User: The target is a bacterial DUF2203 domain-containing protein: MTDTAVKYFTVAEANAALPYVRRVVEDIVAEYERWRDAIYRYELLSAGSAAEGGETEEQVALRADVDGIAQRINDYINELSAVGCVFKGFDGGLVDFYSRRETRDIFLCWKLGEAEIAHWHEIDAGFAGRQPLDPALMHRESD

The starting nanobody, numbered sequentially, is: QVQLVESGGGLVQPGRSLRLSCAASGYTLGFIRVAWYRQAPGKQRELVASILVDDYTNYADSVKGRFTISRDNGKNTVYLQMNSLKPEDTAVYYCNVDFDLYWGQGTQVTVSS

This is the structural model for those sequences.
Amino acid sequence: MTDTAVKYFTVAEANAALPYVRRVVEDIVAEYERWRDAIYRYELLSAGSAAEGGETEEQVALRADVDGIAQRINDYINELSAVGCVFKGFDGGLVDFYSRRETRDIFLCWKLGEAEIAHWHEIDAGFAGRQPLDPALMHRESD
Amino acid sequence: QVQLVESGGGLVQPGRSLRLSCAASGYTLGFIRVAWYRQAPGKQRELVASILVDDYTNYADSVKGRFTISRDNGKNTVYLQMNSLKPEDTAVYYCNVDFDLYWGQGTQVTVSS
């Protein structure tokens, strides 16, 4: 029952992955904005009529666009998982990296726009519970 | 790889409640539109409720005030709470990701005396 492995990152390892992770997260956030716009436009077009199979060409195209965007976003999220990090939210592009503080698991927490890994939080605390890393630890090469 | 498993359907009397669950593996439901559709015999499949990433919800007029869609991201599960059930709610209920990406196999809900 142990066919799933979690990669644990040092701060240095997470920072080394960050140039790639940042590019993927930028793509995710941009596609999510397109996804949201397309869904809301579709729902606006549908609000004044029953969906009895009388969709316009625009509505059909929007549904196809929405699904295509969703598939691309999923592919990007899978790219992040392959690196070993966890995508946590579209609002600002939030990513967590499994790490350890002494003997317990934590998340190193990064948000799109931050230059480097500079925060952490307890596994269950989420972004709201993020705390700054000790500056000395932010530049270590390895543990 | 992706599986959606609906559960919680059954036979109930009018006025009773059921709670449907859609549990996913291989896909994270918290990052996408998730919806419940239903299909009664001889009818086209119709949207019942949907929930977006920001928890914005939509409901068919026929179920507003009686049904509630909700999400538990910790369990990777979306729920449909169905209260005050009526015979016209009898249908197979399907969990759906986005519009046509993934569909569950469906769970039967039968409301009759």

Expert: All structures and binding effects here are computed predictions, not measurements.

User: The binder's Y56, in CDR2, only grazes the target's E43. Is the Y56H mutant worth synthesizing for tighter binding?

Expert: Probably not; predicted binding is about the same, so the starting design remains the baseline. H56 makes no steady contact. Elsewhere, the binder's L101 picks up the target's D67, while its R33 loses the target's I39. The tyrosine apparently contributes little.

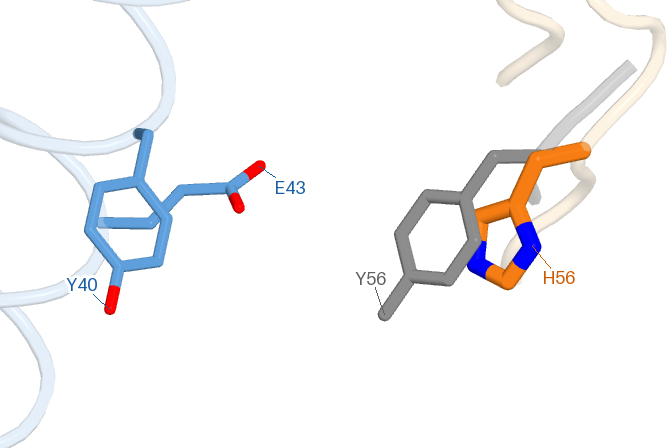
Y56H near the target's Y40 and E43, with the old side chain gray, the new one orange and target residues blue. Dashes in these pictures mark polar contacts in a single prediction; some don't hold up in repeat predictions, and the text doesn't count them.

User: The binder's R33 in CDR1 rests against the target's W35 and I39, and its V53 in CDR2 against Y32 and W35. Does R33F with V53T strengthen, weaken or preserve binding?

Expert: Weakens, by this estimate. The mutant has no reliable pose. Threonine may be too polar for its aromatic neighbors, or phenylalanine too rigid to replace arginine, but their effects can't be separated.

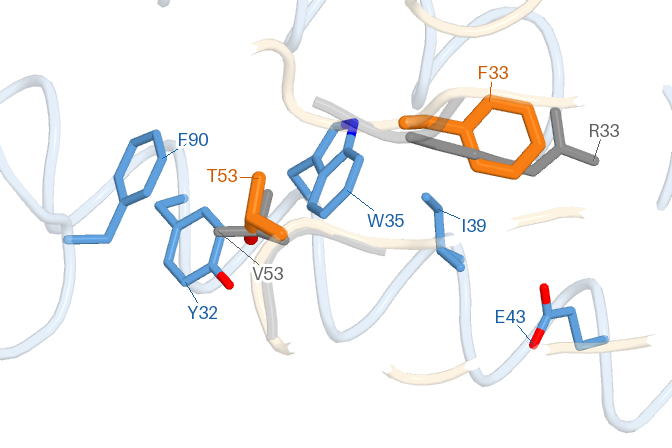
R33F and V53T overlaid on the baseline pose, near the target's Y32, W35 and I39.

User: The binder's L29, in CDR1, has no lasting contact with the target. Would you keep or drop L29S?

Expert: Drop it; predicted binding suffers, and the binder's placement becomes uncertain. The contacts don't explain why, though the leucine might influence the loop's shape in this design.

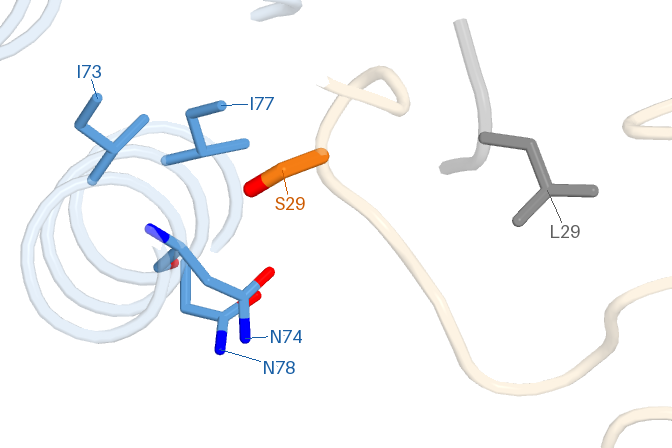
L29S overlaid on the baseline pose, near the target's I73, N74 and I77.

User: The binder's L52 in CDR2 meets the target's I39 and Y40. Its F99 in CDR3 lies against Y42, R63 and V66, with a backbone hydrogen bond to D67. Is L52M with F99D worth making?

Expert: No, it is predicted to bind worse, with no dependable pose. Aspartate removes a broad nonpolar surface and brings negative charge near the target's D67, a plausible cause, although methionine could contribute too.

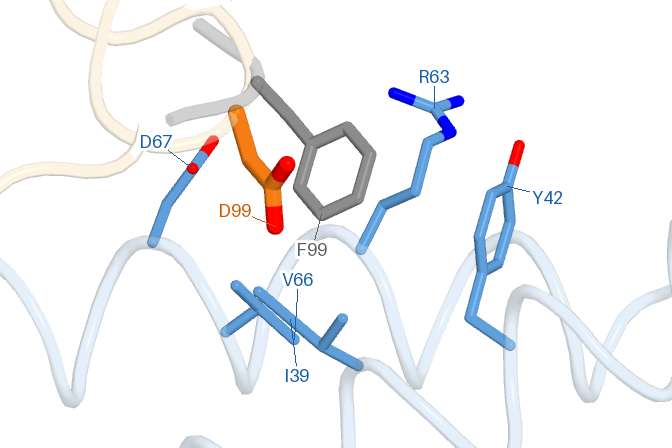
F99D overlaid on the baseline pose, among the target's Y42, R63, V66 and D67.

User: The binder's Y102, in CDR3, just brushes the target's Q71. What is your best estimate for Y102E?

Expert: Weaker predicted binding, without a settled pose. So light a contact hardly accounts for that. The ring may help support CDR3, a job glutamate would do poorly.

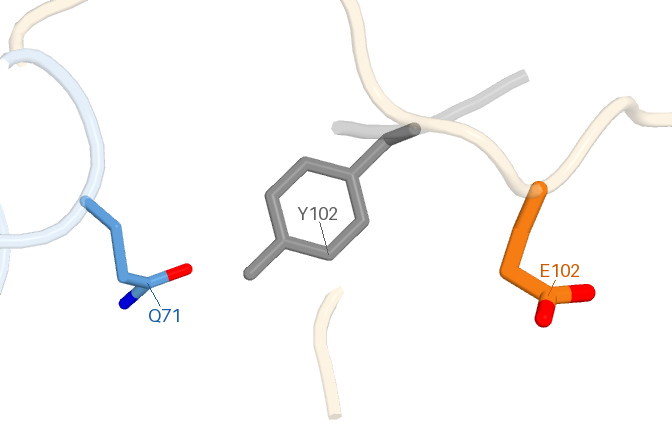
Y102E overlaid on the baseline pose, beside the target's Q71.

User: The binder's D54 in CDR2 forms a salt bridge with the target's R36 and a hydrogen bond with Y40. Its L101 in CDR3 touches A70. Keep or drop D54Y with L101R?

Expert: Drop it; modelled binding declines, and no convincing pose emerges. Tyrosine cannot form the salt bridge, and arginine puts charge at a nonpolar contact. Either could be responsible.

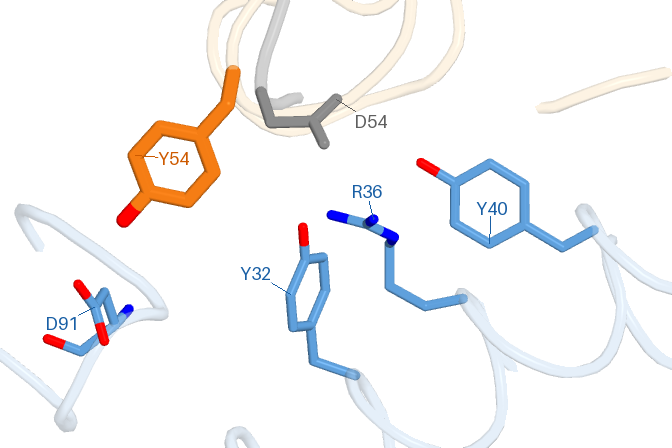
D54Y overlaid on the baseline pose, near the target's R36 and Y40.

User: Back to the binder's R33, which lies against the target's W35 and I39. Is R33L alone worth synthesizing?

Expert: No, binding is expected to weaken, and the pose is uncertain. Nonpolar neighbors evidently don't guarantee that a nonpolar replacement suits. Arginine's reach or charge may matter, perhaps by offsetting nearby acidic residues, and phenylalanine lacks both as well.

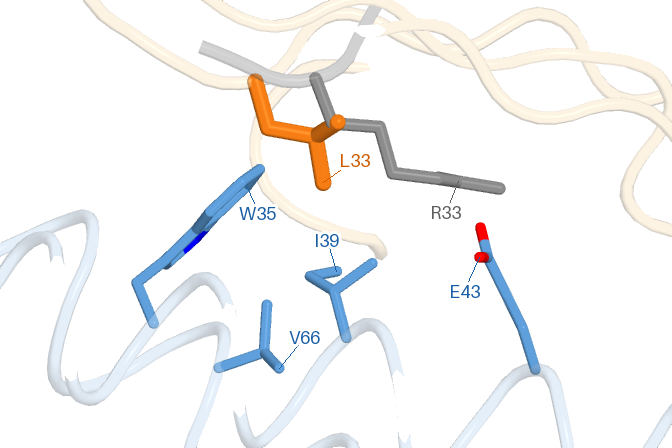
R33L near the target's W35, I39 and E43.

User: The binder's I32 in CDR1 touches the target's A70, and its Y102 grazes Q71. Does I32Y with Y102R strengthen, weaken or preserve binding?

Expert: Weakens, according to the prediction, which yields no trustworthy pose. Tyrosine may be too bulky at 32, or the ring may be missed at 102, as suspected with glutamate. This pair can't tell us which.

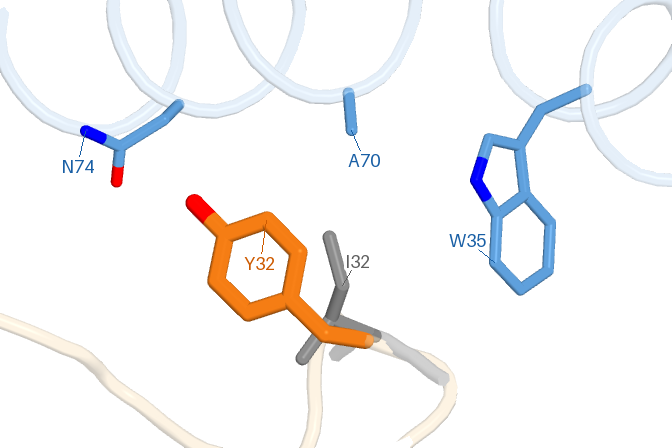
I32Y overlaid on the baseline pose, near the target's W35, A70 and N74.

User: The binder's D98 in CDR3 hydrogen-bonds to the target's W35 but presses against the similarly charged D67. Its Y56 skims E43. Keep or drop Y56H with D98G?

Expert: Keep it; predicted binding improves, and this mutant becomes the baseline. H56 again has no steady contact, and G98 only brushes the target's D67. Since Y56H alone is neutral, D98G probably drives the gain. Relieving repulsion between the two aspartates seems to outweigh the lost hydrogen bond.

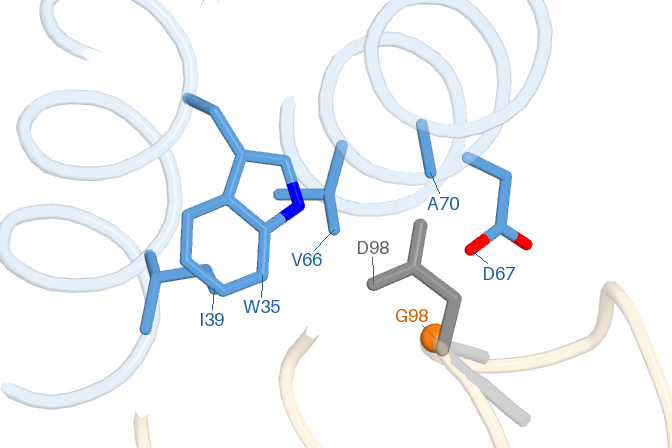
D98G near the target's W35, V66 and D67.

User: In this baseline, the binder's L29 still lacks a steady target contact. Is L29S worth making here?

Expert: Yes, likely worth it; computed binding improves, so it joins the baseline. The backbone of S29 hydrogen-bonds to the target's N74. The binder's L52 gains the target's W35, while its F31 loses F87 and K88. Serine may let CDR1 settle differently, but the same replacement hurts the starting design, so any benefit appears to depend on the changes at 56 and 98.

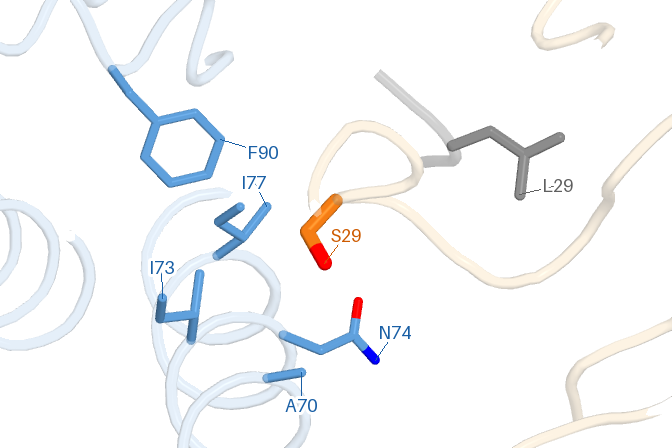
L29S near the target's I73, N74 and I77, with the previous binder overlaid on the new pose.

User: The binder's D54 retains its salt bridge to the target's R36. What do you estimate for D54L?

Expert: It weakens binding greatly, by this estimate, leaving no reliable pose. Leucine is similar in size but uncharged. This single replacement suggests that the salt bridge is an anchor, which also fits the mutant containing D54Y.

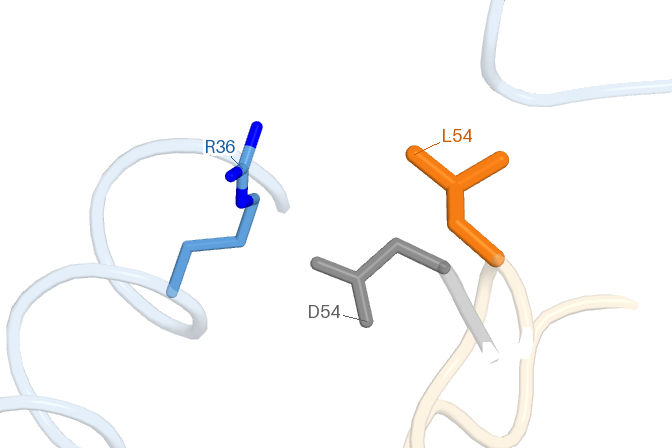
D54L overlaid on the baseline pose, beside the target's R36.

User: The binder's D100 in CDR3 forms a salt bridge with the target's R63 and a backbone hydrogen bond with D67, whose negative charge is close by. Keep or drop D100K?

Expert: Drop it; predicted binding suffers. The backbone bond survives, but lysine now faces the positive R63. The binder's I32 gains the target's I73, and its Y102 loses a hydrogen bond to Q71. Pairing with R63 apparently matters more than escaping repulsion from D67.

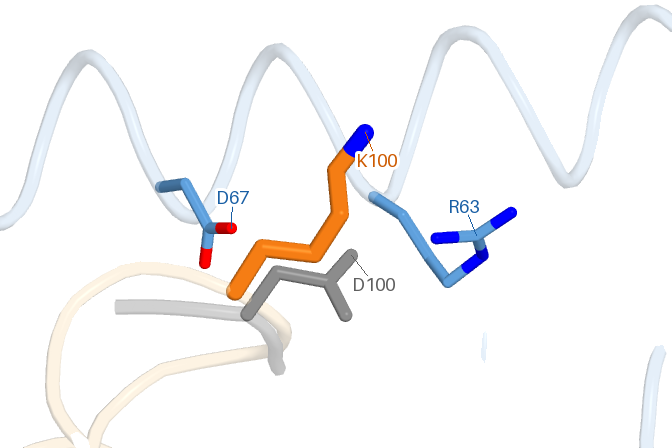
D100K beside the target's R63 and D67.

User: In CDR1, the binder's Y27 lies against the target's N74, and its I32 now touches W35 and A70. Is Y27W with I32Y worth synthesizing?

Expert: No, the prediction is for worse binding. W27 touches the target's A70 and N74, while the tyrosine at 32 reaches W35, I39, V66 and A70 and hydrogen-bonds to D67. However, the pose shifts: the binder's L52 loses W35, its V53 loses the target's Y32 and F90, and its D54 approaches the negative E43. The two larger rings may win their contacts at CDR2's expense.

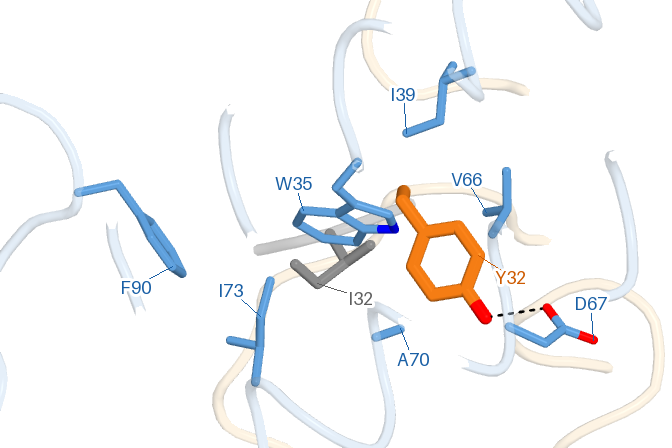
I32Y among the target's W35, I39, V66, D67 and A70.

User: The binder's F99 nestles among the target's I39, Y42, R63 and V66, with its backbone bonded to D67. Its L101 rests on D67. Does F99W with L101A strengthen, weaken or preserve binding?

Expert: Weakens it sharply, by this estimate, with no credible pose. Tryptophan may overfill the space that phenylalanine occupies, while alanine gives up packing surface. Neither is tested alone.

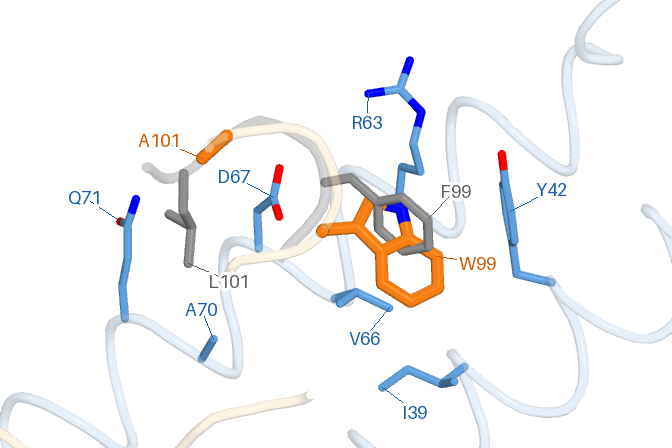
F99W and L101A overlaid on the baseline pose, near the target's Y42, R63, V66 and D67.

User: The binder's I32 sits against the target's W35 and A70. Keep or drop I32L?

Expert: Keep it; predicted binding improves greatly, making this the baseline. L32 holds both contacts and adds the target's Y32 and F90. The binder's D54 and N58 regain hydrogen bonds to the target's Y40 and E43, respectively, although its Y27 loses N74 and its Y102 loses the bond to Q71. Leucine branches farther from the backbone than isoleucine, which probably lets it reach the aromatic cluster without tyrosine's bulk.

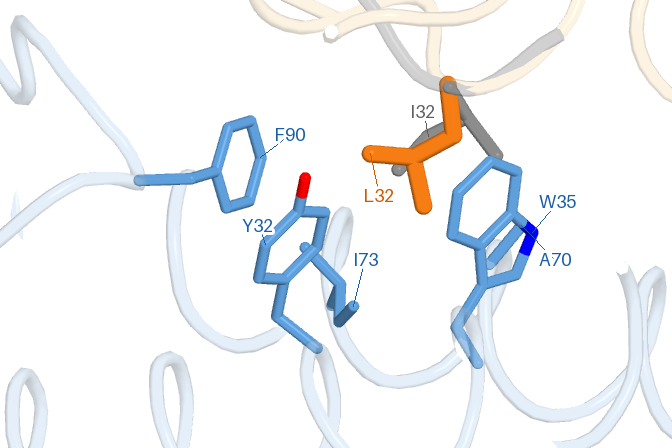
I32L among the target's Y32, W35, A70 and F90.

User: Which design is best overall?

Expert: The one carrying L29S, I32L, Y56H and D98G, which has a confidently modelled interface and far better predicted binding than the start: QVQLVESGGGLVQPGRSLRLSCAASGYTSGFLRVAWYRQAPGKQRELVASILVDDHTNYADSVKGRFTISRDNGKNTVYLQMNSLKPEDTAVYYCNVGFDLYWGQGTQVTVSS

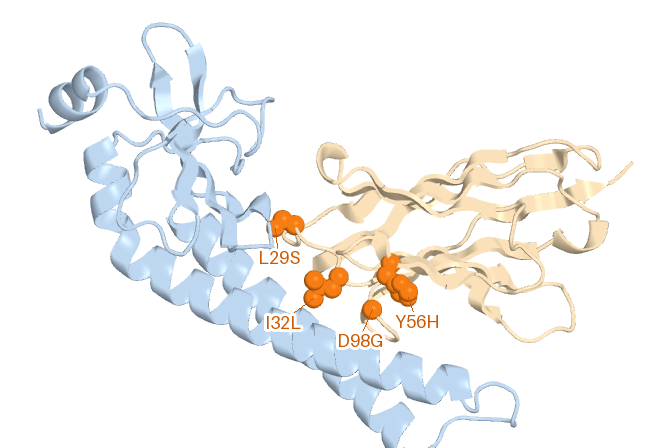
The final complex, with the target pale blue, the binder pale orange and the changed side chains as orange spheres.

User: What does this target want from a binder?

Expert: The predictions favor well-fitted nonpolar side chains on its largely helical face, supported by salt bridges. The binder's L32 and V53 cover the target's Y32, W35 and F90, and its L52 covers W35 and I39. In CDR3, F99 fills the patch formed by the target's I39, Y42, R63 and V66, while L101 lies along D67 and Q71.

Acidic residues are favored at binder positions 54 and 100, opposite the target's R36 and R63. The binder's H56 and N58 end up hydrogen-bonded to the target's E43, and the backbone at 99 and 100 bonds to D67. Glycine is preferred over aspartate at 98, and serine helps at 29 only once 56 and 98 have changed.

The predictions argue against breaking either salt bridge, placing an unpaired acid against the target's D67, making the binder's R33 nonpolar or swapping its Y102 for a charged residue. Larger rings at 27, 32 and 99 also look unfavorable, though that evidence comes only from paired replacements.